# Side-chain preferences of a minibinder against a NUDIX hydrolase

The target is a NUDIX hydrolase from Clostridiaceae.

Target sequence: MKLEKIEKITNFKYLNLYKLKLKNKKGNQKDYFVASRRDKEDLTCVTKDHNKADGVMIIPITKENEFVIIKQYRPAIDGFIYEFPAGLVDEGETVEEASRRELFEETGLECVAFEYLIKPSYTSVGMSDENVAIVKMLVEGIPTSENTEEDEEIEILKIPVKDFKKFAKDNIVSIKVAMVAAFIDGI

Starting binder sequence: GPSRAEDREFDDMLKLIFEQTLMLHNFANARRLNRILERRSQGNAEFMAEIAEVWQIIDEAEAEWRASQ

Structure prediction before any mutation:
Amino acid sequence: MKLEKIEKITNFKYLNLYKLKLKNKKGNQKDYFVASRRDKEDLTCVTKDHNKADGVMIIPITKENEFVIIKQYRPAIDGFIYEFPAGLVDEGETVEEASRRELFEETGLECVAFEYLIKPSYTSVGMSDENVAIVKMLVEGIPTSENTEEDEEIEILKIPVKDFKKFAKDNIVSIKVAMVAAFIDGI
Amino acid sequence: GPSRAEDREFDDMLKLIFEQTLMLHNFANARRLNRILERRSQGNAEFMAEIAEVWQIIDEAEAEWRASQ
């Protein structure tokens, strides 16, 4: 595939649809659509910058060897799903700053030790250039949802690492939770 | 704040609607999702204007898809 032209289809505030005009291996034109939070000049297919994070995903672990998970309402399924804490990186924030802020907002917990685990990875690259940095945190404190945003319905759970695979099998979970649980004991 | 959660939820729904429309051609589900988004976005004029455009995108994509069958 060879990218030849990019057309912005919408002019929305934060997320826009772009049409990519490509040539395939046989030289035929192919139209492809991408949803992106980025402006046209900042699209990953333009900049080739795989290191700029749109968001963060936090793997919080307590001193008692427990994952901290949130149960969150998601309109897309009209129901609750278990996820790792996550959120967008605000303009001017580092990944660490965003991670500490999102952890506190969603769980009320404090980060005691921070580790940037994996550079930004794509969440659904077939449709979007959205990516998230993956971070690990040692956390402490008393969980609270008091700092959540008005439209967020978040419940905070601590799940022992030894129980995490069974937890993921028994509940509706995000793919990220499922992947961590599936390989918690190694390959 | 509340606007951050509202913006994130709106954007996540848009991504799903676009995927249903443009990748999966599941126009019934795309419309179901956009109706949910519309109900939750009442009182936000900017979101409602964007939602109106999404209705048009779904309609046009369906017409193009059917013509190509």

All structures and binding effects here are computed, not measured.

1. The first candidate puts R8N into the starting design, our template until something outranks it. On helix 1, binder R8 lies against target L88 and forms salt bridges with E149 and E152. The predicted interface with R8N is worse than the template's. No reliable pose emerges, but a short, neutral asparagine presumably cannot replace arginine's reach toward those two carboxylates.

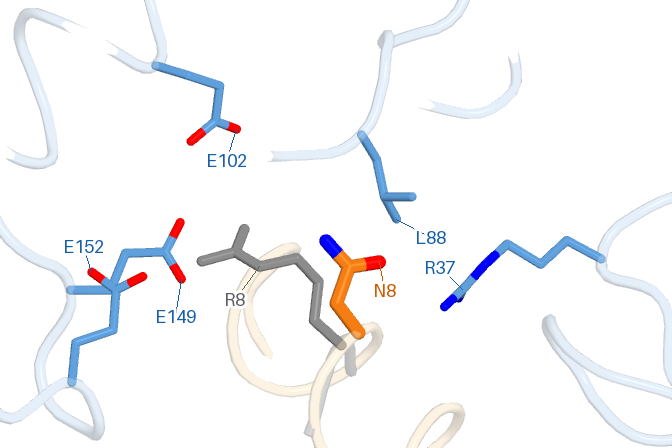
R8N overlaid on the template's pose, with the old side chain in gray, the new one in orange, and target R37, L88, E102, E149 and E152 in blue. These views use one predicted model apiece and draw its polar contacts as dashes; the text follows the consensus of the predictions, so the two can differ.

2. R40V changes a helix 2 arginine that rests on target Y73 and P75. If we introduce it, we expect much looser binding. The candidate cannot be placed with confidence; my reading is that valine is too short to cover the two rings as arginine does.

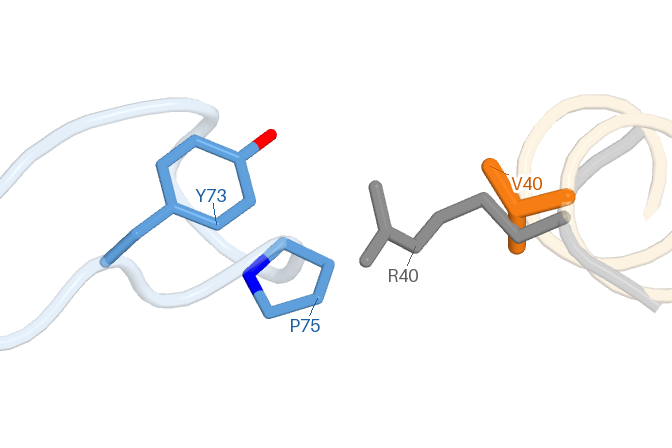
R40V overlaid on the template's pose, beside target Y73 and P75.

3. K15R alters a helix 1 lysine that touches target L15 and pairs with E130, close to the target's positively charged R37. The prediction is a worse binder. Its geometry is uncertain, but since the charge is conserved, the bulkier guanidinium group may simply fit poorly so near another arginine.

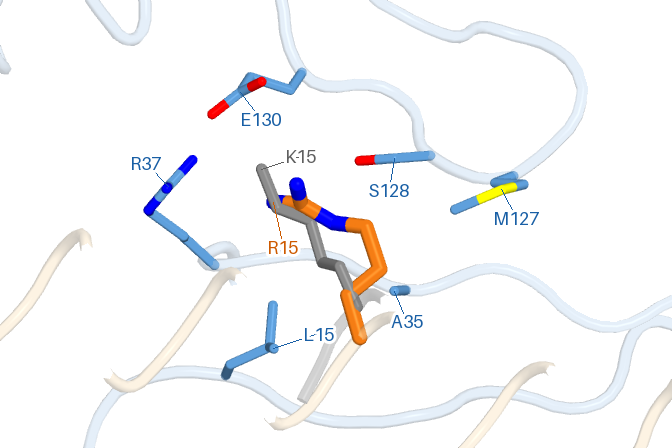
K15R among target L15, R37, M127 and E130.

4. On helix 3, E50Y replaces a glutamate that leans on target F12 and hydrogen-bonds to the backbone of K13. Predicted affinity falls sharply. There is no trustworthy pose to inspect, though losing the carboxylate probably costs the backbone bond, for which an extra ring near F12 would be a poor exchange.

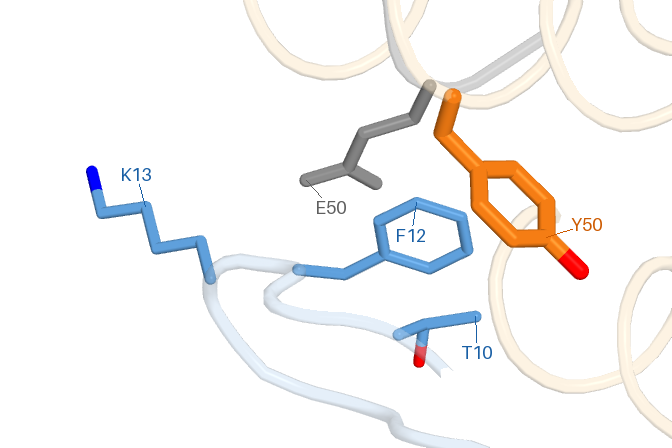
E50Y overlaid on the template's pose, near target T10, F12 and K13.

5. V54L adds one carbon to a helix 3 side chain that also meets target F12. The modelled interface is far worse than the template's. The binder's placement is unresolved, so I can only suggest that valine fits closely against the ring and leucine crowds it.

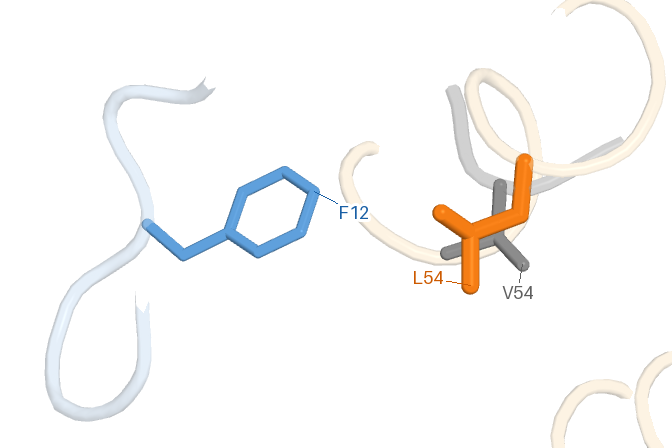
V54L overlaid on the template's pose, next to target F12.

6. Back on helix 1, M13F replaces a methionine nestled against target P75 and A76. With this mutation, we should see much looser binding, according to the prediction. No dependable pose comes with it. A flexible methionine can mould itself to that loop, whereas a rigid phenyl ring perhaps cannot.

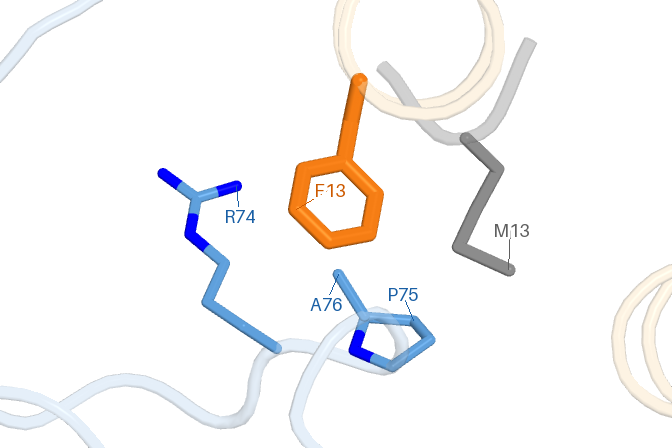
M13F overlaid on the template's pose, with target R74, P75 and A76.

7. M23H sits toward the end of helix 1, where the methionine touches only target M127. This gives a far better predicted binder, which becomes the template. Histidine keeps the M127 contact, adds one with target Y32 and hydrogen-bonds to the backbone of F33. Those additions may help, but so may simply having a more compact, less flexible side chain beside this strand.

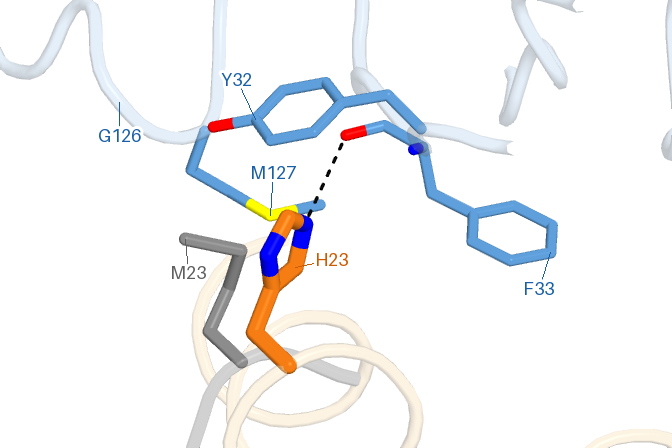
M23H with target Y32, F33, G126 and M127.

8. H23I exchanges that histidine, with its contacts to target Y32, F33 and M127, for a branched hydrocarbon. Computed affinity is about maintained, and the template keeps H23. Isoleucine touches only M127. Elsewhere, binder D7 gains a hydrogen bond to target Y14 and binder R8 a salt bridge to target E106, while binder R4 loses contact with target E149. The F33 bond therefore looks dispensable, and compactness may be the advantage both residues have over methionine.

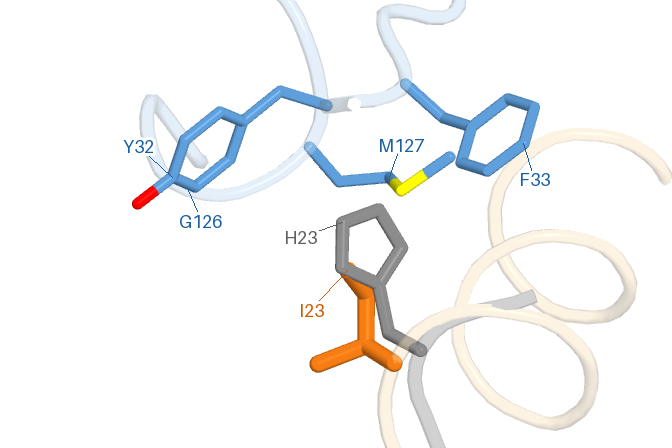
H23I with target Y32, F33, G126 and M127.

9. P2V lies in the binder's N-terminal loop, where proline makes no persistent contact with the target. The interface is predicted to be far worse than the template's. Valine finds no lasting partner either, and the only addition is binder E6 touching target D151. The contacts do not explain the loss; proline may help organize the start of helix 1.

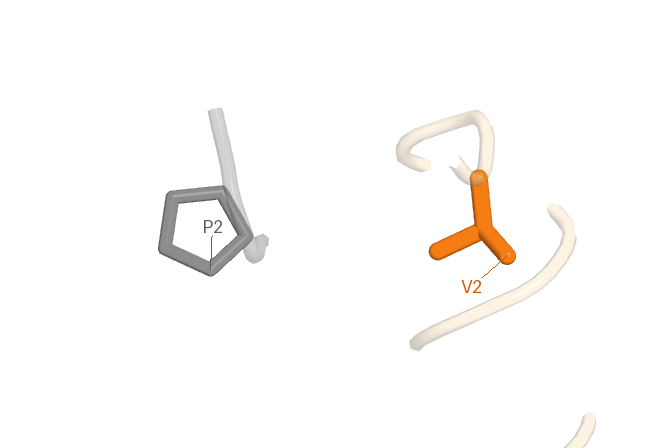
P2V, with the template overlaid on the candidate's pose and no target residue near enough to draw.

10. D11S removes a charge from helix 1, where the aspartate contacts target L15 and forms a salt bridge with R37. If we make this mutation, we expect tighter binding, so it joins M23H in the template. Serine retains L15 and hydrogen-bonds to R37. Binder R4 now touches target R101, and binder R8 gains contact with target G87 and a salt bridge to E106. A small, neutral hydroxyl may satisfy R37 while letting this end of the helix settle better.

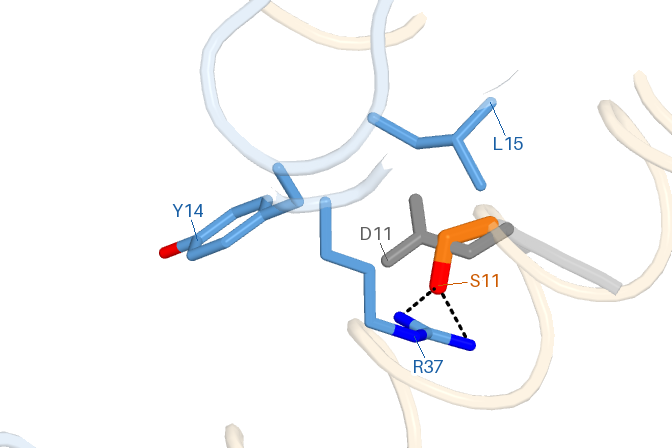
D11S beside target Y14, L15 and R37.

11. E50K reverses the charge of the helix 3 glutamate that engages target F12 and the K13 backbone. The result is a much worse predicted binder. Lysine still reaches F12, but the backbone hydrogen bond is gone. Helix 1 contacts shift too: binder S11 loses target L15, and binder R4 switches its salt bridge from target E105 to E102. Taken with E50Y, this suggests that the carboxylate matters as a hydrogen-bond acceptor.

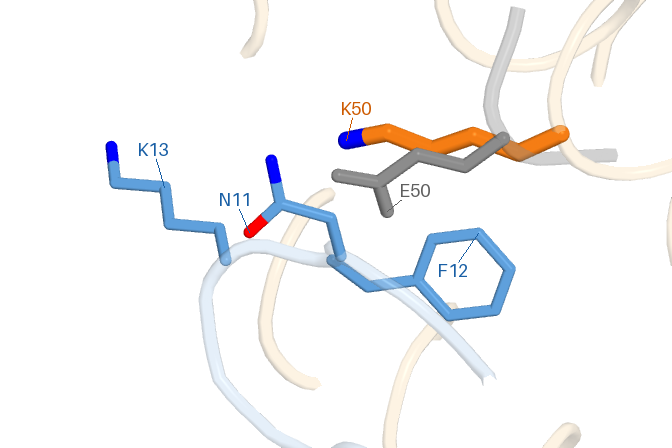
E50K beside target N11, F12 and K13.

12. D7Q changes a helix 1 aspartate that lies against target Y14 and hydrogen-bonds to it. Predicted affinity improves, and the mutation is carried into the template. Glutamine keeps the packing without the hydrogen bond; binder R8 gains contact with target A86, and binder E46 loses its salt bridge to target K13. The contacts offer no clear explanation, but glutamine favors helices more than aspartate does and may be easier to desolvate against a ring.

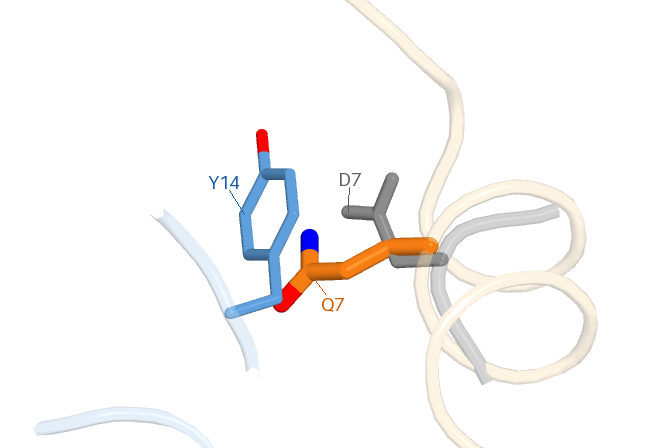
D7Q next to target Y14.

13. R4M, at the start of helix 1, replaces an arginine that bridges to target D90 and E105 while touching the like-charged R101. If we introduce it, modelled binding holds roughly steady, and R4 stays. Methionine lies against target L88 and D90. The backbone of binder A5 loses its hydrogen bond to target E149, and binder E6 now sits near that acid. Nonpolar contact and relief from R101 plausibly offset the lost polar interactions.

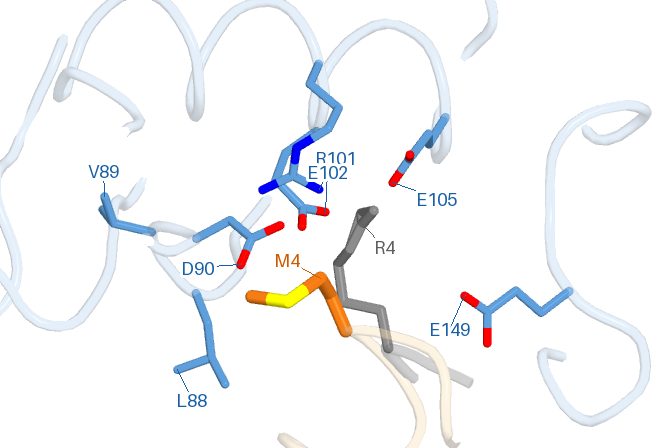
R4M among target L88, D90, R101, E105 and E149.

14. L16V shortens a helix 1 leucine that only grazes target A76. The predicted interface is about equal to the template's, so leucine is retained. Valine brushes A76 just as lightly, which suggests that neither side chain contributes much there.

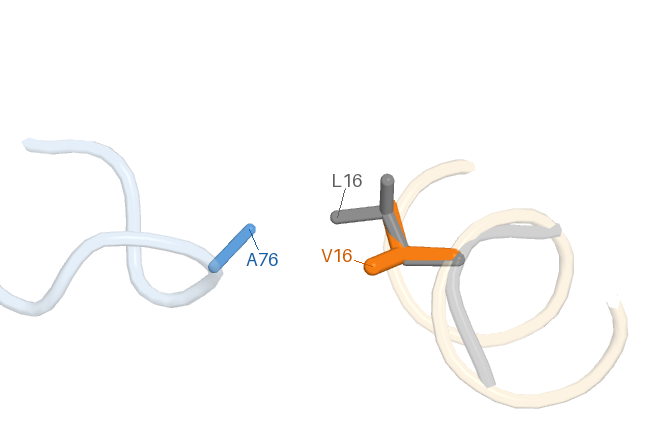
L16V near target A76.

15. F18M replaces a helix 1 ring that spans target L15 and L17. The computation gives a worse binder, and the template is unchanged. Methionine holds L17 but loses L15, while binder K15 picks up a contact with target M127. The broad phenyl face probably covers both leucines better than a narrow chain can.

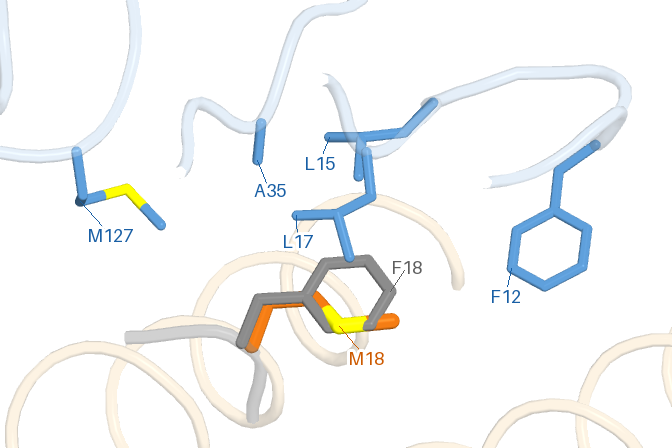
F18M among target F12, L15, L17, A35 and M127.

The best design in the series is D7Q+D11S+M23H, which ranks far above the start and has a confidently predicted interface.

Final binder sequence: GPSRAEQREFSDMLKLIFEQTLHLHNFANARRLNRILERRSQGNAEFMAEIAEVWQIIDEAEAEWRASQ

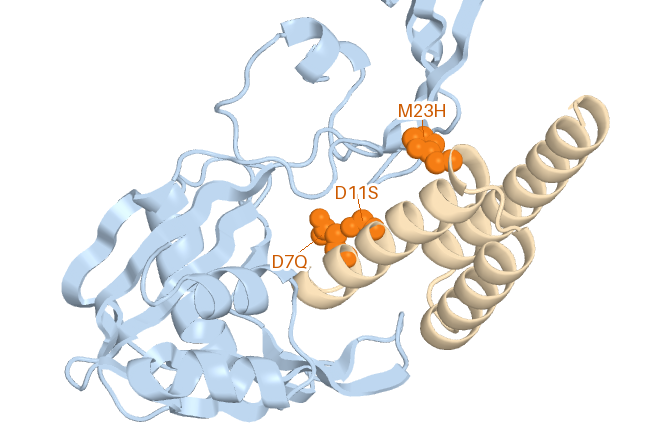
The final complex, with the target in pale blue, the binder in pale orange and the side chains of D7Q+D11S+M23H as orange spheres.

The predictions favor a binder whose helix 1 carries most of the interface. It works best with a long arginine at 8 reaching target A86 to L88, a flexible methionine at 13 against target P75 and A76, lysine at 15 paired with target E130, and an aromatic ring at 18 across target L15 and L17. Neutral polar residues are preferred to aspartate at two sites: glutamine at 7 beside target Y14, and serine at 11 beside target R37. At 23, next to target M127, histidine is much preferred to methionine, and isoleucine serves about as well.

The other helices add support, with binder R40 over target Y73 and P75, binder E50 bonded to the target's K13 backbone, and the small binder V54 against target F12. Binder positions 4 and 16 tolerate methionine and valine respectively, while proline at 2 is best kept. The predictions argue against shortening the arginines at 8 and 40, adding bulk at 13, 15 or 54, or giving up the ring at 18 or the carboxylate at 50.